Researcher: The target is a nitroreductase domain-containing protein: MDFALFRDILQTRRSIREFTQEPVSISDIEDLIDCARYAPSDTNSQTWEFIVVMNADKIKQIEDFTWASLHEIAARATEQGKDREAKLLVKSFGPYATAFSGAPALIVVLSTPYTSKFRERIFDPISFVTPEIWEEEGLKSSCLAAQNLMLAAHAKGLATCPMTGPVLLAEDKLREFLDIPADRGVNMVIALGHPAISPKPVPRKDVSEILRIVE
The starting design is a 68-residue minibinder: NEFTEEKVDRMEEIVKDYFENYYSADTVKNVKDAIDQIREILAAKGITGFDEEDFDAMGMIVELHDAD
How does it sit?

Modeller: All structures and binding outcomes here are computed, not measured. Binder F3, V8, A57, M60 and I61 gather around target L88, while binder L64 rests against target S92, F93 and Y96. Binder D9 and D56 form salt bridges with target K91 and R84 respectively. Binder F19, E20, Y23 and A25 follow the target loop from K200 to V202, and the binder's terminal D68 pairs with target R13, R14 and R204.

Researcher: What's the verdict on the binder replacements T4D and A57E?

Modeller: Unfavourable, with weaker predicted binding. Binder A57 originally lies against target L88, and binder T4 grazes target K87. The variant cannot be placed reliably, so a poor fit of glutamate beside leucine is only a guess.

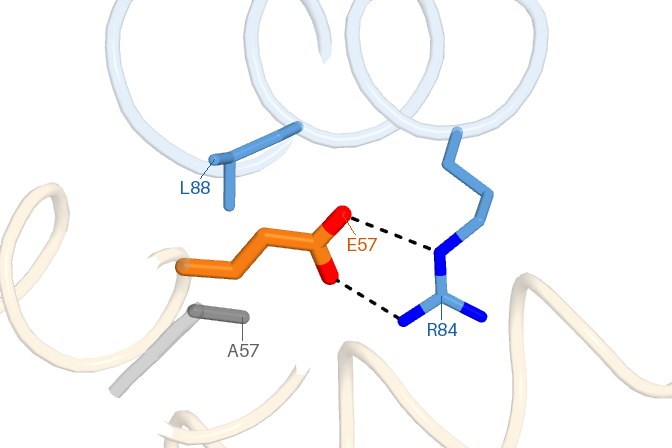
Binder A57E with target R84 and L88; close-ups show old side chains gray, new ones orange and target residues blue. Here and below, any dashes link polar atoms that lie close in one sampled model; a bond that most other predictions lack is treated as absent in the text.

Researcher: Tell me plainly whether F3E with K29P helps or harms binding.

Modeller: Neither, really, in the prediction. Binder E3 gives up phenylalanine's contacts with target R84, K87 and L88, while binder position 29 stays peripheral. New contacts from binder N1 and T4 around target D83 may offset this and other losses.

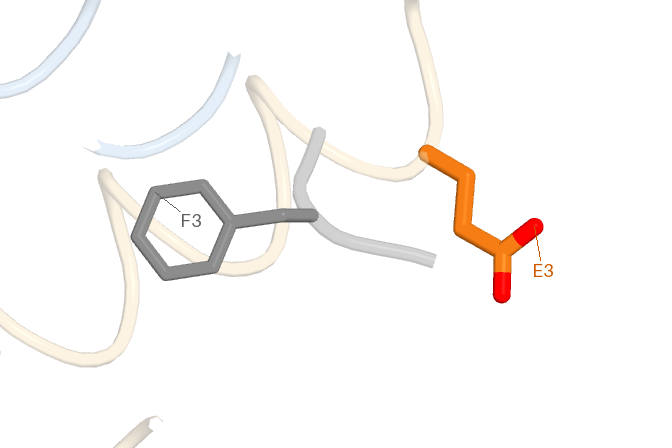
Binder F3E, with the old binder laid onto the new pose.

Researcher: Do F3W and A67Y strengthen or weaken the complex?

Modeller: They are predicted to weaken it. Both enlarge residues already touching the target, binder F3 at target L88 and binder A67 at target Y96. Crowding is plausible, but no dependable pose shows it.

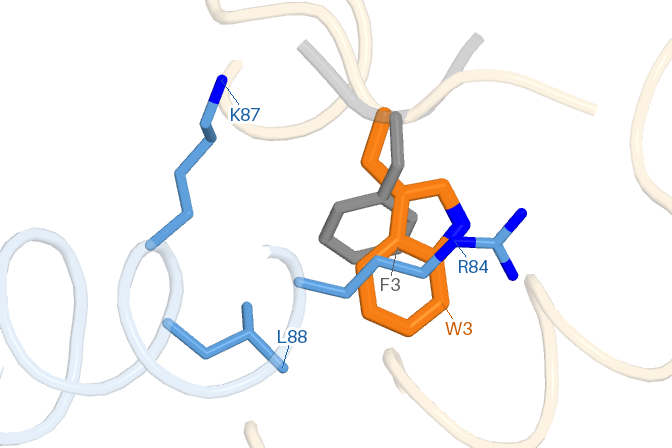
Binder F3W with target R84, K87 and L88.

Researcher: Following T4Q and L64F, how does the binder compare with the running best?

Modeller: It is predicted to bind far worse, and its placement is uncertain. Binder L64's site against target S92, F93 and Y96 may not accommodate a rigid ring, though T4Q could contribute.

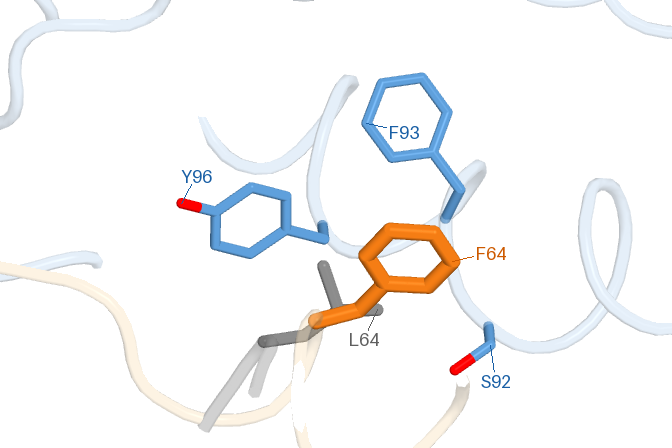
Binder L64F with target S92, F93 and Y96.

Researcher: Which better describes the F19Y, E53K, A57S variant: stronger or weaker?

Modeller: A stronger binder, as modelled, and it becomes the running best. Binder S57 stays against target L88 and adds a hydrogen bond to target R84. That arginine also gains packing from binder K53 and a salt bridge from binder D54. Binder Y19 keeps its backbone bond to target K200. Fuller engagement of the arginine probably helps, but no single replacement can take the credit.

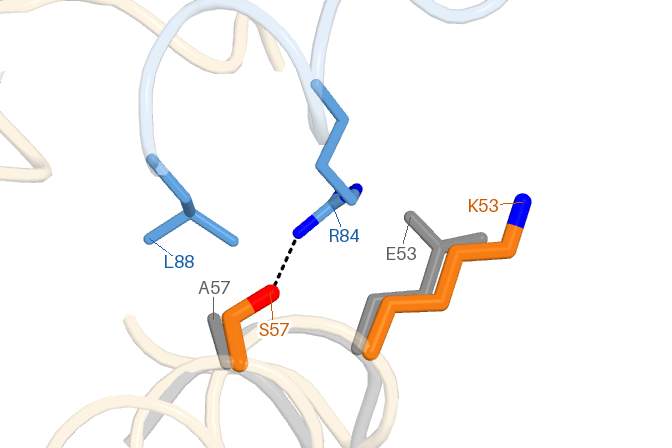
Binder A57S and E53K with target R84 and L88.

Researcher: What's the verdict on D9T, K29E and S57Q?

Modeller: Unfavourable: computed binding weakens. Binder T9 offers target K91 a hydrogen bond in place of a salt bridge. Binder Q57 still bonds to target R84, but binder K53 loses its backbone bond there. Either loss could matter, while binder position 29 remains marginal.

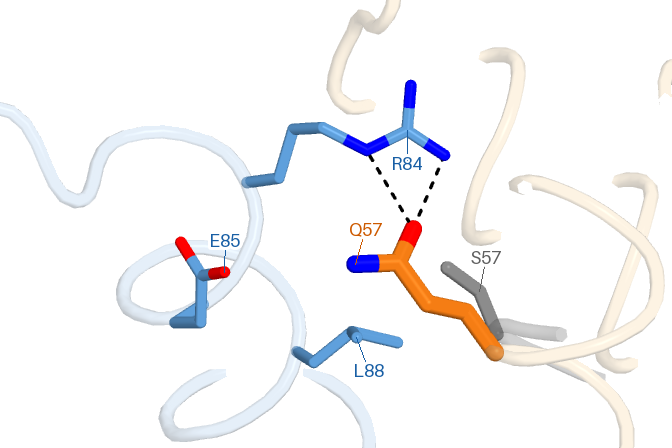
Binder S57Q with target R84, E85 and L88.

Researcher: Tell me whether F3E with E12N helps or harms.

Modeller: It helps predicted binding, and both carry forward. Binder N12 keeps the hydrogen bond to target S92 and adds one to target K91's backbone; an amide can donate where a carboxylate cannot. Binder E3 loses the ring's packing, but binder T4, E5 and V8 gain contacts, including a salt bridge to target K91. F3E also appeared in a neutral step, which suggests E12N matters without isolating it.

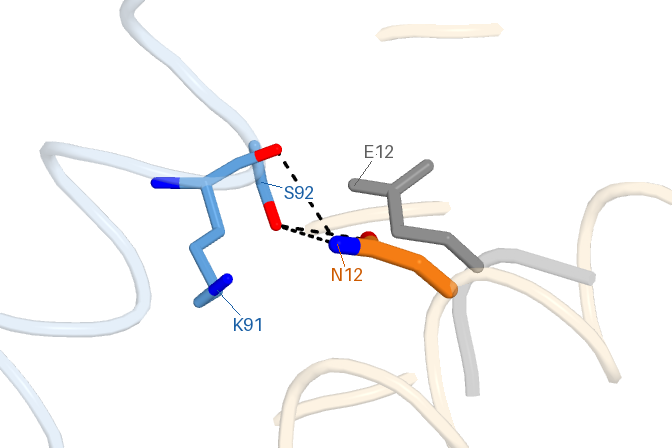
Binder E12N with target K91 and S92.

Researcher: Do I61M and D66E strengthen or weaken the complex?

Modeller: They do neither in the prediction, so the running best stands. Binder M61 loosens the contact with target L88, while binder E66 settles against target P203. The effects may cancel.

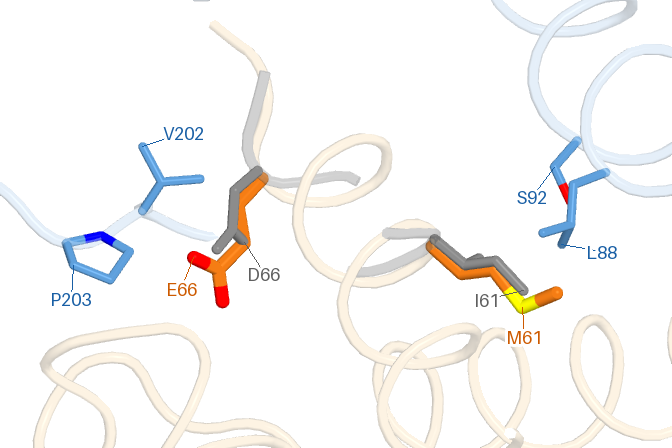
Binder D66E and I61M with target L88, S92, V202 and P203.

Researcher: Following M11H and N21H, how does binding compare?

Modeller: It is expected to be far worse, with no trustworthy pose. Binder M11 and N21 only brush target R84 and K200 respectively, so the contacts don't explain the drop.

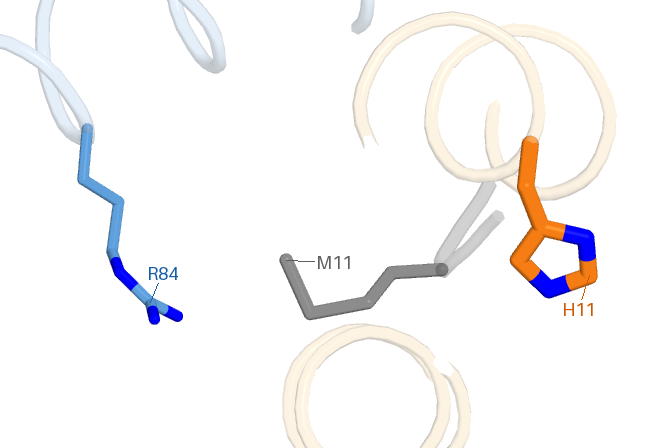
Binder M11H with target R84, the variant laid onto the earlier design's pose.

Researcher: Is the A67E, D68Y variant a stronger binder or a weaker one?

Modeller: A weaker one, by prediction. Binder E67 takes over D68's bonds to target R13, R14, S15 and R204, while binder Y68 moves to target Y96 and T164. The arginines still get an acid, so the cost may lie in shifting the tail or losing alanine's packing.

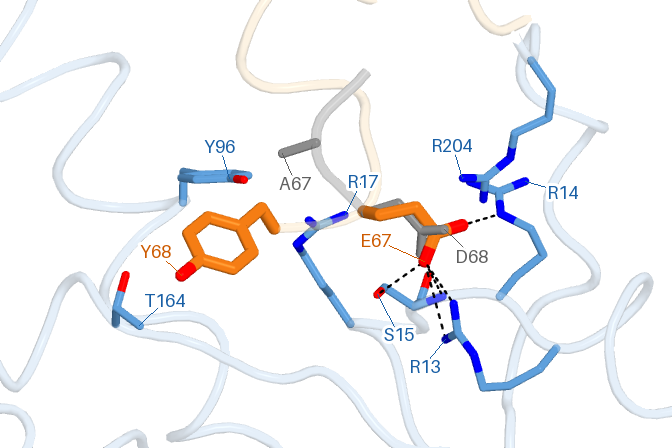
Binder D68Y and A67E with target R13, R14, S15, R17, Y96, T164 and R204, the old binder laid onto the new pose.

Researcher: Does the Y19I, I61A variant lose or gain affinity?

Modeller: It loses a great deal of predicted affinity and has no reliable placement. Alanine would offer target L88 less surface than binder I61 does. Binder Y19 bonds to target K200 through its backbone, which a branched isoleucine might disturb. Both explanations are inferences.

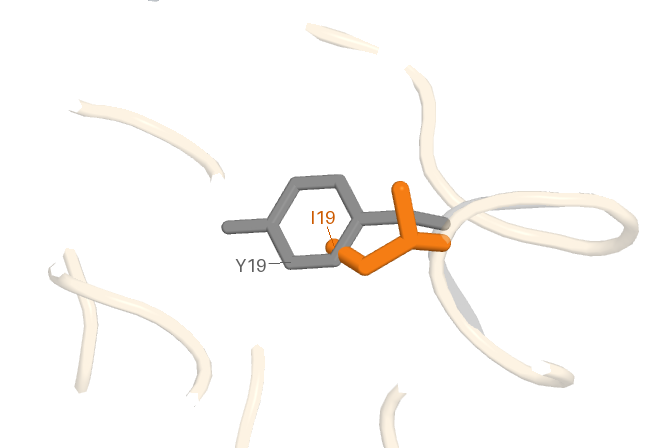
Binder Y19I in close-up.

Researcher: What's the verdict on K29M, S57M and D68W?

Modeller: Very unfavourable, with much weaker modelled binding. Binder W68 leans on target P203, abandoning the salt bridges to target R13, R14 and R204 and the bonds to target S15. Binder M57 loses serine's hydrogen bond to target R84. Added packing from both methionines apparently cannot compensate.

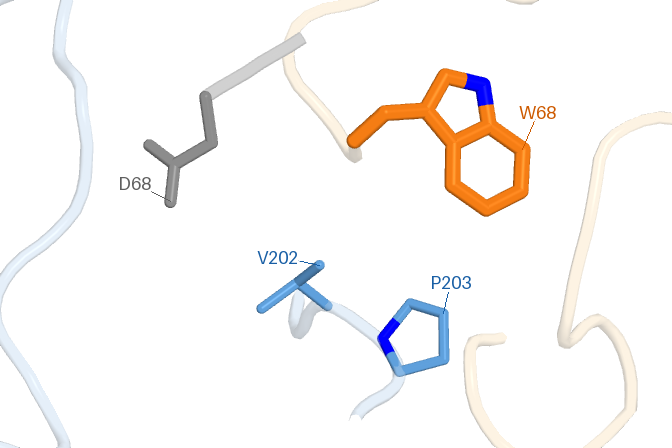
Binder D68W with target V202 and P203, the old binder laid onto the new pose.

Researcher: Plainly, do T4W, D9R and Y23M help or harm?

Modeller: They harm predicted binding greatly. Binder R9 loses the salt bridge to target K91, whose charge it now shares. Binder M23 has no hydroxyl and loses the bond to target P201's backbone. Binder W4 gains contacts around target R84, K87 and L88, seemingly too little to make up for these and other losses.

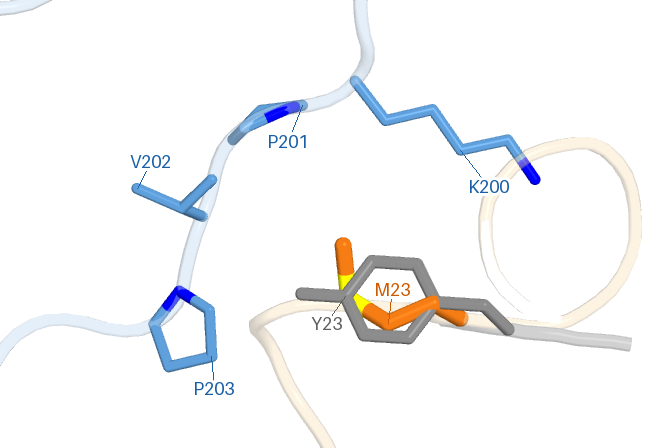
Binder Y23M with target K200, P201, V202 and P203.

Researcher: Do E5Q, A25D and A67Q strengthen or weaken the complex?

Modeller: They weaken the modelled complex. Uncharged binder Q5 loses the salt bridge to target K91, and binder Q67 loses alanine's packing against target Y96. Binder D25 still touches target P201, so the other two look likelier causes.

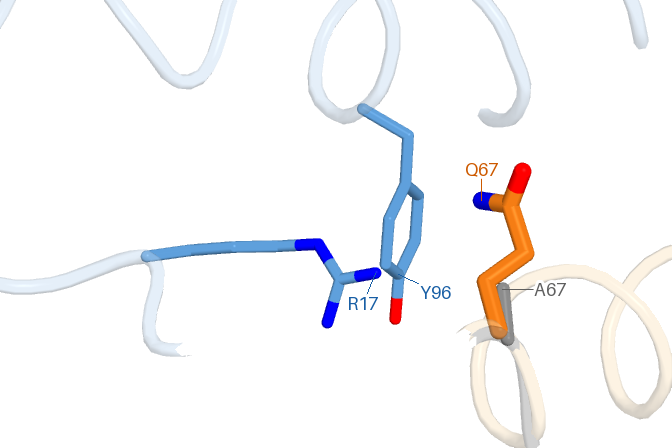
Binder A67Q with target R17 and Y96.

Researcher: Following Y19H and E20K, how does the binder compare?

Modeller: It is predicted to bind comparably, and neither is kept. Both positions bond to target K200 through their backbones before and after, which may explain why even a charge reversal is tolerated.

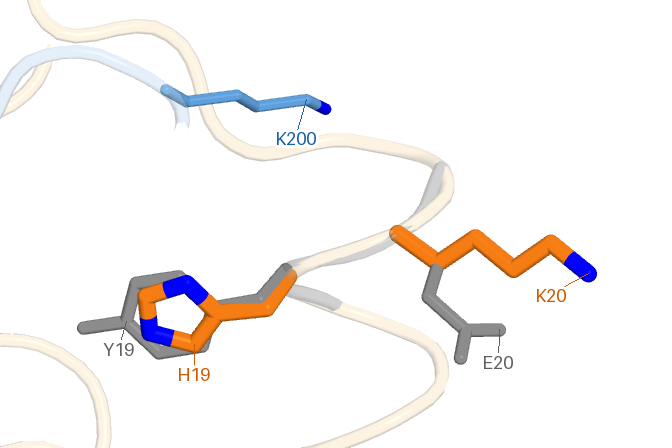
Binder Y19H and E20K with target K200.

Researcher: Is the E3F, D66L variant stronger or weaker than the running best?

Modeller: Far stronger in the prediction, and both are kept. Binder F3 again covers target R84, K87 and L88, while binder L66 gives target V202 a nonpolar partner. Binder Y19 also engages target K200 more fully, although binder T4 and E5 lose contacts. Better hydrophobic packing is the likely reason, but this step cannot separate the replacements.

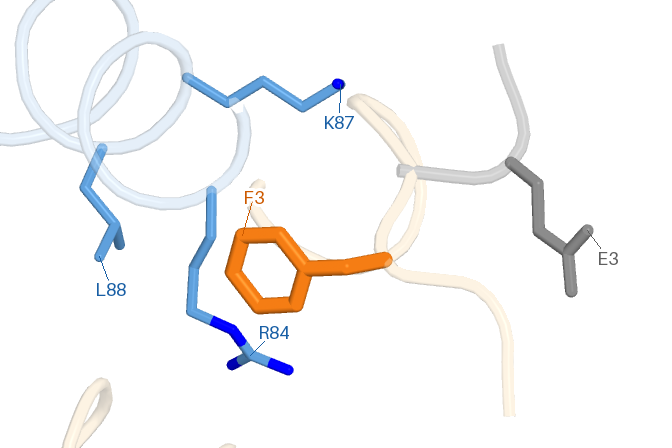
Binder E3F with target R84, K87 and L88, the old binder laid onto the new pose.

Researcher: Which design is best overall?

Modeller: That one, with a confidently modelled interface and far better predicted binding than the start. It carries E12N, F19Y, E53K, A57S and D66L, with the original F3 restored: NEFTEEKVDRMNEIVKDYYENYYSADTVKNVKDAIDQIREILAAKGITGFDEKDFDSMGMIVELHLAD

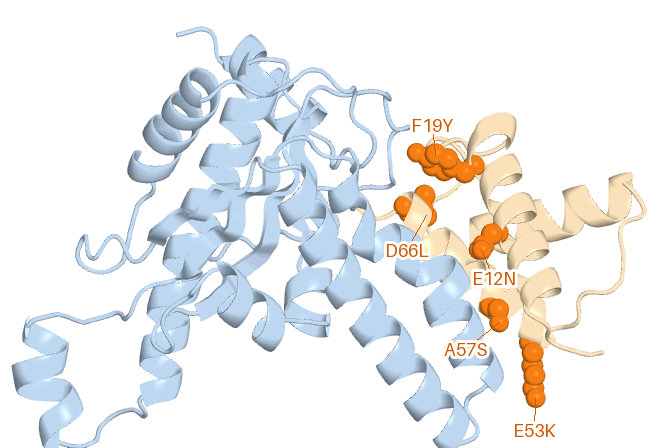
The final complex, with the target pale blue, the binder pale orange and side chains differing from the start as orange spheres.

Researcher: What does this target want from a binder?

Modeller: The predictions favour nonpolar packing bordered by acids and hydrogen bonds, though grouped replacements leave each preference an inference. Binder F3, V8, M60 and I61 surround target L88, binder L64 and the small A67 meet target Y96, and binder L66 covers target V202.

Acids suit binder position 68, facing target R13, R14 and R204, and binder positions 9 and 54, facing target K91 and R84. For hydrogen bonds, the predictions favour binder N12 at target K91 and S92, a small S57 beside K53 in the binder at target R84, and binder Y19 and Y23 along target K200 and P201.

They disfavour variants that remove the acids at binder 9 or 68, put bulky residues at 57, 64 or 67, shrink I61 or replace Y23. Sparse contact is no guarantee of tolerance either, as the paired histidines at binder 11 and 21 show.